Q: The target is a BON domain-containing protein from Gammaproteobacteria, and the binder covers a helical stretch near its start plus a short loop just after. Everything here, structures and outcomes alike, is computed by a prediction model; no assay has measured any of it. The two starting sequences are these.
Target: MSTQQSTREAITDGVITAKVRAALGEDSITASYDIRVETLAGIVELSGFVGTDIVRIEALHVTEHVHGVLRVQDLLDVRSCD
Starting binder: MSIAEIEREARRVKAIINEIAIALRRLIALQMKDPGDKEIKRQAMELLKIYQKHEVRYSELMRELEEKKAAAQ

Predicted complex (target, then binder):
Amino acid sequence: MSTQQSTREAITDGVITAKVRAALGEDSITASYDIRVETLAGIVELSGFVGTDIVRIEALHVTEHVHGVLRVQDLLDVRSCD
Amino acid sequence: MSIAEIEREARRVKAIINEIAIALRRLIALQMKDPGDKEIKRQAMELLKIYQKHEVRYSELMRELEEKKAAAQ
């Protein structure tokens, strides 16, 4: 039972990751950035580099509105390459 | 969109499709073990809709890519 419970949690986390990646890819502001997405127990971690705080805020917003996401952990690094 | 831009977008969309397919396969297997679980069923239906949307998008990109490659030759 506990092993099957852990498996169910991992599958649910995988569903959330897929939905978040799809949502970020559909959003015109975040779509061009390689944002890494990992989910553990409903908590989504976003990491990678984005060009501006506007992109960072949009990525967090998009992710927060995905059904099943309990919390978003912001590990994005804002970098201007110029 | 340029040919290079279409190719990049198509790769991104295909990667998303592949990840959705993996998640959906696992979710359907879980649903078969507990067919009365309404939350699993809801998640599977939602994920299937997202899958279908991205498949349509991918088909559109591949058609546009073929048209632009033909025009460039």
């Amino acid at each position: 039972m506990s092993t099957q419970q852990s498996t169910r949690e991992a599958i649910t986390d995988g569903v959330i990751t897929a939905k978040v990646r799809a949502a970020l890819g559909e959003d015109s502001i975040t779509a061009s950035y390689d944002i890494r997405v990992e989910t553990l127990a409903g908590i989504v971690e976003l990491s990678g580099f984005v060009g501006t705080d506007i992109v960072r805020i949009e990525a967090l917003h998009v992710t927060e509105h995905v059904h099943g996401v309990l919390r978003v952990q912001d590990l994005l690094d804002v970098r201007s390459c110029d | 969109m340029s040919i290079a831009e279409i190719e990049r977008e198509a790769r991104r969309v295909k990667a998303i499709i592949n990840e959705i397919a993996i998640a959906l396969r696992r979710l359907i297997a879980l649903q078969m073990k507990d067919p009365g679980d309404k939350e699993i069923k809801r998640q599977a239906m939602e994920l299937l809709k997202i899958y279908q949307k991205h498949e349509v998008r991918y088909s559109e990109l591949m058609r546009e890519l073929e048209e632009k490659k033909a025009a460039a030759q």
What does that surface offer?

A: On the target, I11, V15, A18 and A22 form a nonpolar strip. Around it lie the charged R8, K19, R21 and E26, and the loop A31 to D34. The binder is two helices joined by a loop. Its helix 1 lays L30, L27, A23 and I16 along the strip, while D37 and E46 pair with the target's R8 and K19.

Q: The first variant is A23K plus Q43R. A23, in helix 1, packs on the target's V15; Q43, in helix 2, only grazes T12 and V15. What happens?

A: The variant is predicted to bind far worse, so the start remains the best design so far. The model finds no dependable placement for it. A likely reason is that A23K puts a long, charged chain against nonpolar V15, though Q43R changes alongside it.

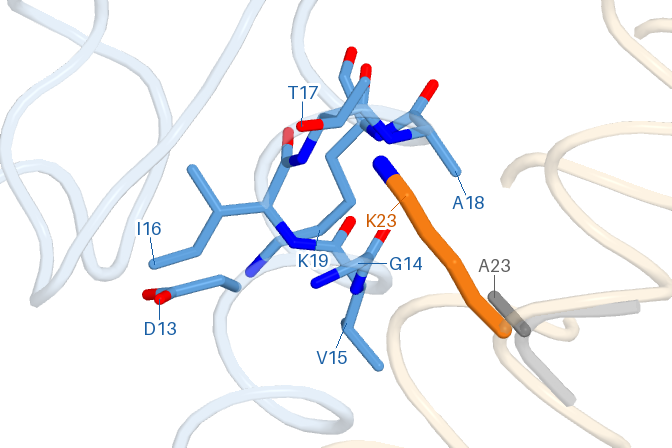
Close-up of A23K laid onto the earlier design's pose, with the old side chain gray, the new one orange and the target's D13 to K19 blue. In every panel, a dashed line is a polar contact in that particular model; a bond that most other predictions lack is treated as absent in the text.

Q: Next comes R8E plus H54T. The binder's R8, early in helix 1, has no steady contact; H54, in helix 2, packs on the target's E26.

A: This is a better predicted binder and becomes the best design so far. Neither E8 nor T54 holds a steady contact, but the binder's R12 now also packs on the target's S32. The contacts don't explain the gain, and the two substitutions can't be separated.

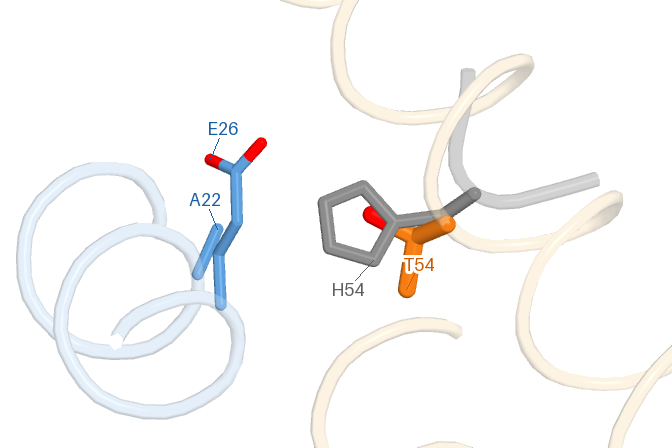
Close-up of H54T, with the target's A22 and E26.

Q: R12Q plus D37A is tried on that design. R12, in helix 1, hydrogen-bonds to the backbone of the target's A31, packs on S32 and forms a salt bridge with the target's D34. D37, in the loop, pairs with the target's R8.

A: Predicted binding becomes far worse, and the variant is dropped. The binder settles in a different pose, where Q12 packs on the target's R8 and A37 touches nothing steadily. Both substitutions remove a charge that had an opposite partner, which probably matters, but their shares are unknown.

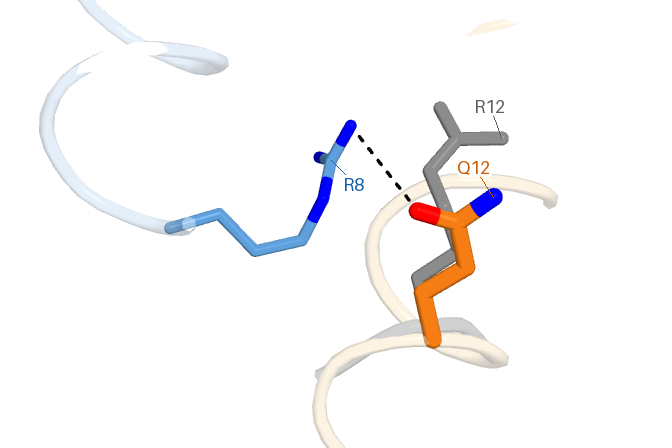
Close-up of R12Q, with the old binder laid onto the new pose and the target's R8 shown.

Q: What about L30A plus E46P? L30, in helix 1, packs on the target's R8 and I11; E46, in helix 2, forms a salt bridge with K19.

A: It is a far poorer predicted binder, and the best design so far stands. No reliable pose emerges. L30A gives up nonpolar bulk at I11, and proline tends to disrupt a helix, so either change could plausibly contribute.

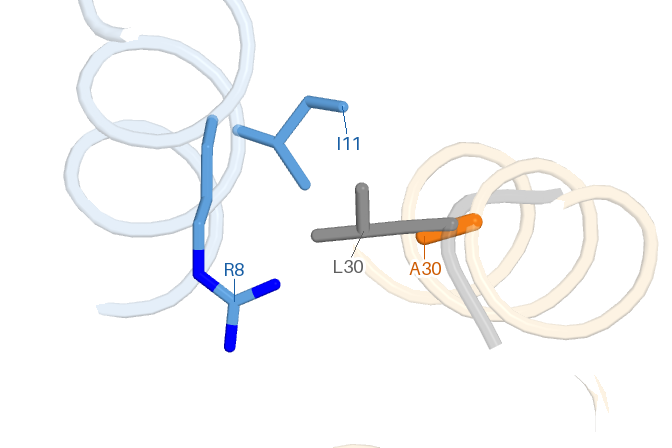
Close-up of L30A laid onto the earlier design's pose, with the target's R8 and I11.

Q: I40M plus K53E changes helix 2 twice. I40 packs on the target's R8, and K53 forms a salt bridge with E26.

A: The variant is predicted to bind far worse and isn't kept. Its placement is too uncertain to read contacts from. K53E would set a negative charge near the target's negative E26, a plausible cause, but I40M may share the blame.

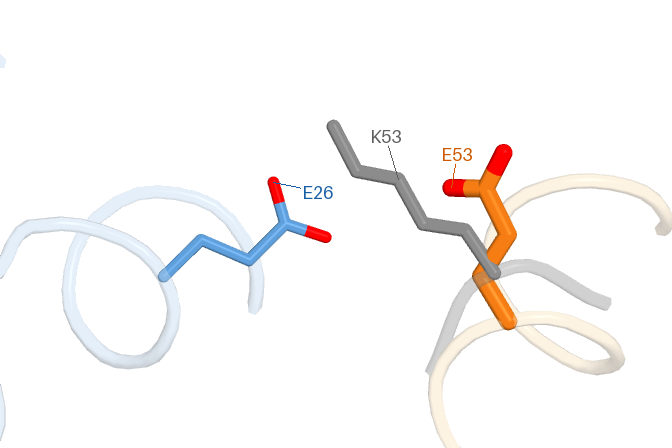
Close-up of K53E, with the target's E26.

Q: R12N plus I16V returns to helix 1. R12 still has its contacts with the target's A31, S32 and D34, while I16 packs on R21 and A22.

A: Again the predicted binding is far worse, and the substitutions are discarded. The model can't place the binder dependably. Asparagine is shorter than arginine and uncharged, so it probably can't replace R12 beside the target's D34; what I16V adds is unclear.

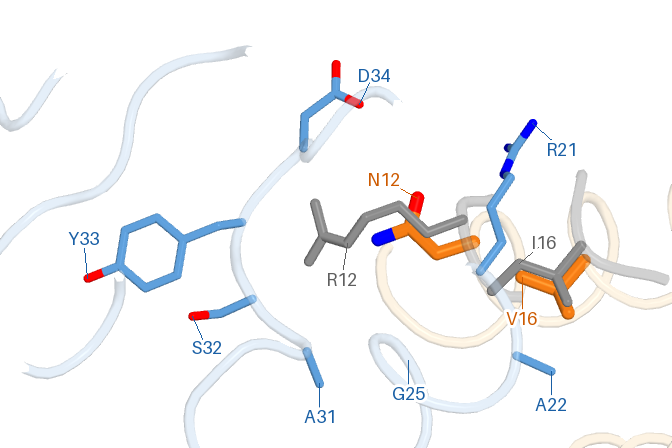
Close-up of I16V and R12N, with the target's R21, A22, G25 and A31 to D34.

Q: E9D plus R42K is gentler, since both charges are kept. E9, in helix 1, grazes the target's G25 and A31; R42, in helix 2, grazes H67.

A: Predicted binding is about the same, so the best design so far is unchanged. D9 now grazes S32, K42 has no steady contact, and R12 shifts its hydrogen bond from the backbone of A31 to that of S32. Such slight contacts probably carry little weight.

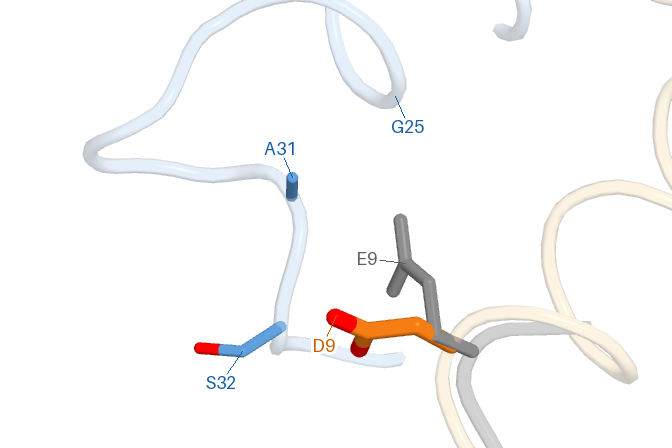
Close-up of E9D, with the target's G25, A31 and S32.

Q: And E39D plus I50V, both in helix 2? E39 has no steady contact, and I50 packs on the target's K19.

A: There is no real change in predicted binding, and the pair isn't carried forward. D39 gains a salt bridge with the target's R8, while the smaller V50 only grazes A22. E46 now packs on K19 and K53 on E26. Gains and losses may roughly cancel.

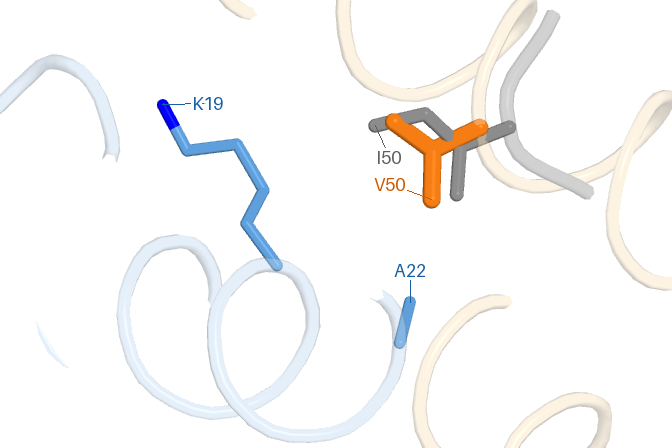
Close-up of I50V, with the target's K19 and A22.

Q: R12Y plus D34M puts an aromatic residue at position 12. R12 has its usual contacts with the target's A31, S32 and D34; the binder's own D34, in the loop, grazes the target's R8.

A: The variant is a far poorer predicted binder and is set aside, with no trustworthy pose. Tyrosine is large but lacks arginine's positive charge, which likely leaves the target's D34 without its partner. D34M can't be ruled out as a factor.

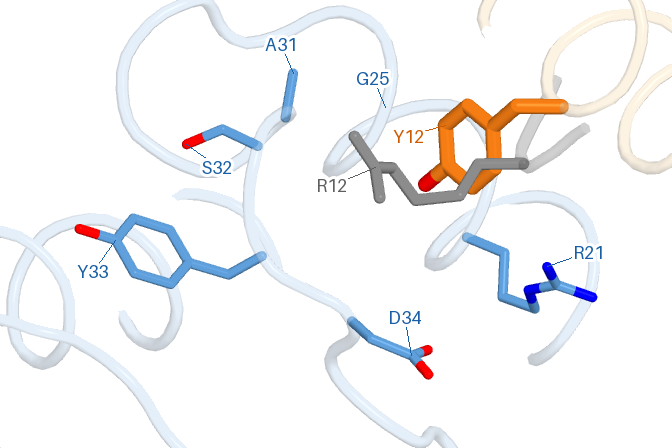
Close-up of R12Y, with the target's R21, G25 and A31 to D34.

Q: E19V plus R42L swaps two charged residues for nonpolar ones. E19, in helix 1, packs on the target's A18 and R21 and forms a salt bridge with R21; R42 grazes H67.

A: It is predicted to bind better and becomes the best design so far, even though the salt bridge is lost. V19 packs on A18, and L42 has no steady contact. A small nonpolar side chain may suit A18 better than a charged one, but R42L came along too.

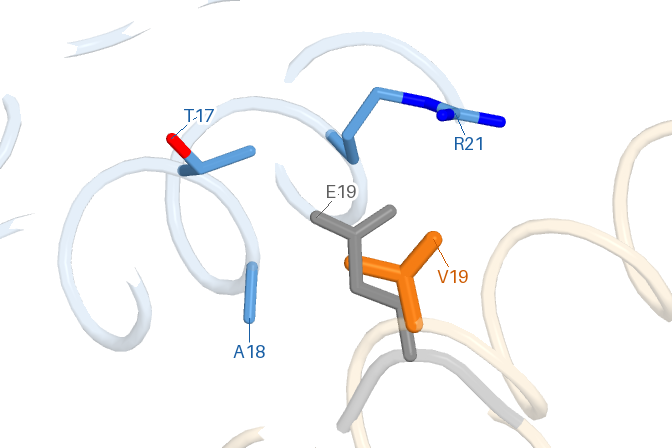
Close-up of E19V, with the target's T17, A18 and R21.

Q: On this new best, I16E plus D37W is tried. I16 packs on the target's R21 and A22, and D37 holds its salt bridge with the target's R8.

A: Predicted binding is far worse, and the best design so far stays. The binder has no settled position. D37W removes the charge that pairs with R8, a likely cost; E16 might have been expected to attract R21, but if it does, that isn't enough.

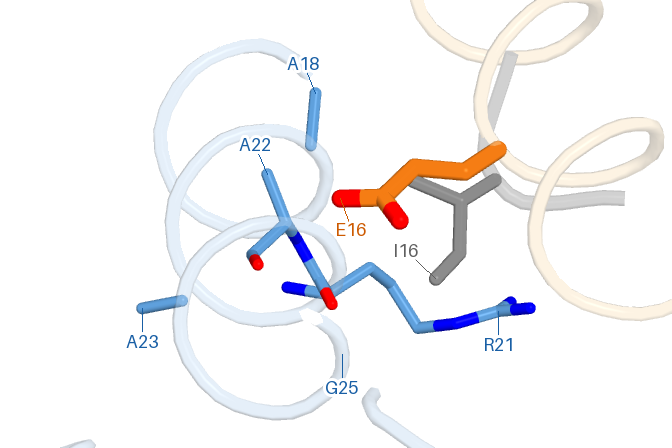
Close-up of I16E laid onto the earlier design's pose, with the target's A18, R21, A22, A23 and G25.

Q: R26F plus E46I follows. R26, in helix 1, packs on the target's I11, and E46 forms its salt bridge with K19.

A: The variant is predicted to bind about as well as before, so it isn't adopted. The pose differs, and neither F26 nor I46 keeps a steady contact. The contacts don't show what makes up for those losses.

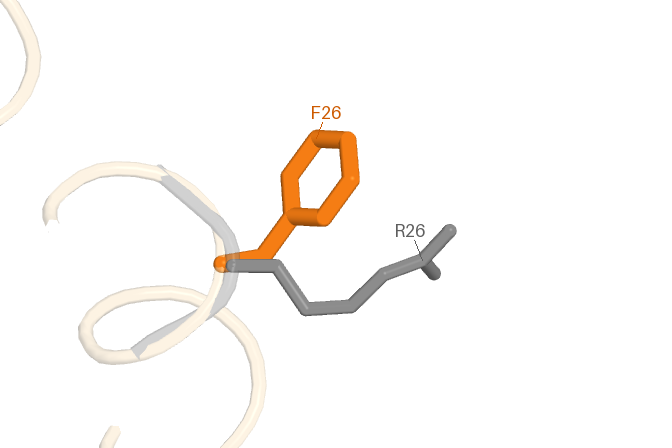
Close-up of R26F, with the old binder laid onto the new pose and no target residue close enough to be drawn.

Q: I20L plus D37E makes two conservative substitutions. I20, in helix 1, grazes the target's A18 and A22; D37 pairs with R8.

A: This one is predicted to bind worse, though not drastically, and is dropped. L20 packs on A18, but E37 only grazes R8. Keeping the charge while changing the side chain's length may weaken that pairing, if I20L isn't responsible.

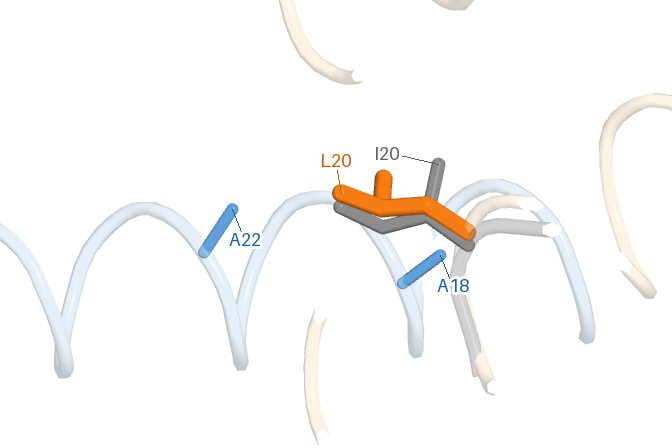
Close-up of I20L, with the target's A18 and A22.

Q: I16T plus D34L revisits two positions. I16 packs on the target's R21 and A22, and the binder's D34 grazes R8.

A: The variant is a better predicted binder and is now the best design so far. T16 still packs on R21 and A22, L34 still grazes R8, and V19 also packs on R21. The contacts hardly change, so they give little explanation for the gain.

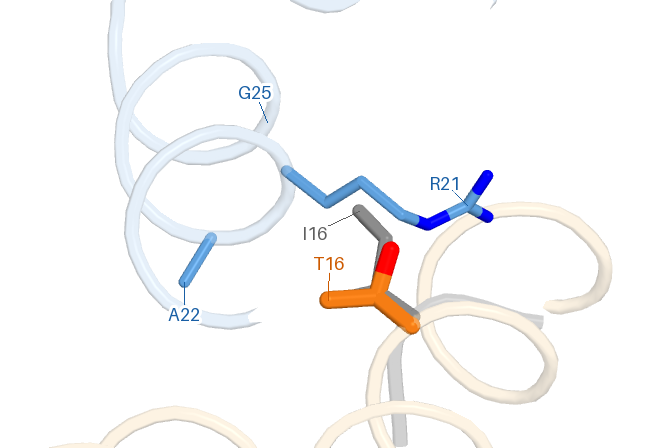
Close-up of I16T, with the target's R21, A22 and G25.

Q: What does R12Q plus V19L do to that design? R12 hydrogen-bonds to the backbone of A31 and packs on S32 and the target's D34; V19 packs on A18 and R21.

A: It is predicted to bind far worse and goes no further. Q12 merely grazes R21 and the loop from A31 to D34. L19 packs on T17, A18 and R21, while I20 loses its contact with A18. The missing positive charge near the target's D34 is a likely cause, although V19L isn't cleared.

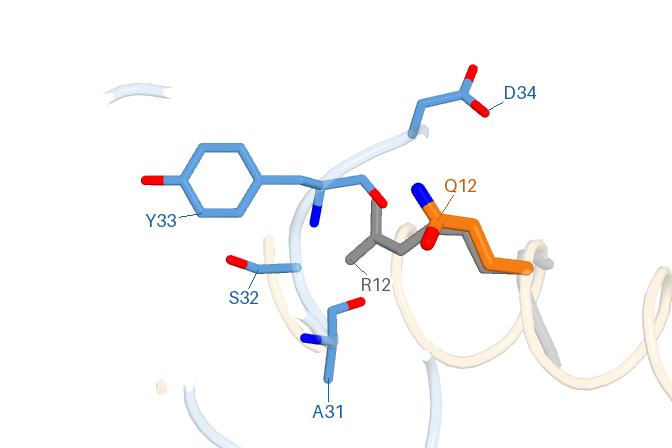
Close-up of R12Q, with the target's A31, S32, Y33 and D34.

Q: And L27M plus I40N? L27, in helix 1, packs on the target's I11 and V15; I40, in helix 2, packs on R8.

A: Predicted binding is far worse, so the best design so far is kept. M27 holds V15 but loses I11, and N40 has no steady contact. Losing nonpolar packing is the probable reason, with the two shares unresolved.

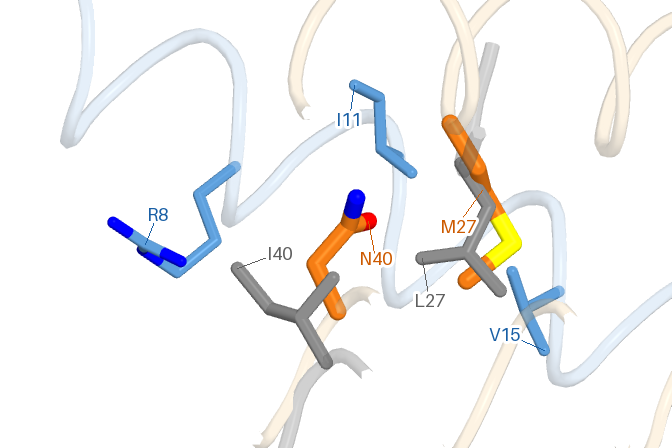
Close-up of L27M and I40N, with the target's R8, I11 and V15.

Q: No variants remain. Which design stands?

A: The one carrying R8E, I16T, E19V, D34L, R42L and H54T. It is a far better predicted binder than the start, with a confidently modelled interface.
Final binder: MSIAEIEEEARRVKATINVIAIALRRLIALQMKLPGDKEIKLQAMELLKIYQKTEVRYSELMRELEEKKAAAQ

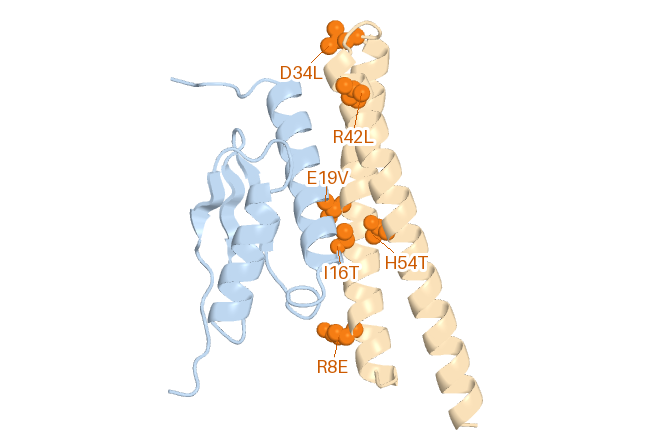
The whole final complex, with the target pale blue, the binder pale orange and the side chains that differ from the start as orange spheres.

Q: So what does this target want from a binder?

A: The predictions favor a nonpolar ridge on helix 1: A23, L27 and L30 against the target's I11 and V15, with small V19 on A18. A long charge at 23, or less bulk at 30, appears only in failed variants.

They favor arginine at 12 most consistently. Glutamine, asparagine and tyrosine all come out far worse there, though always with a second substitution. Aspartate at 37 suits the target's R8; alanine, tryptophan and even glutamate accompany losses. On helix 2, keep I40 near R8 and K53 opposite E26, and avoid a negative charge at 53.

Other positions are looser. Threonine at 16 is accepted, while the valine and glutamate variants fail alongside other changes. The E46 salt bridge with K19 seems dispensable, since isoleucine there costs nothing overall, albeit in a shifted pose; proline is best avoided. Positions 9, 39, 42 and 50 tolerate modest changes. Because every variant pairs two substitutions, each of these lessons is a lead to test singly, not a settled rule.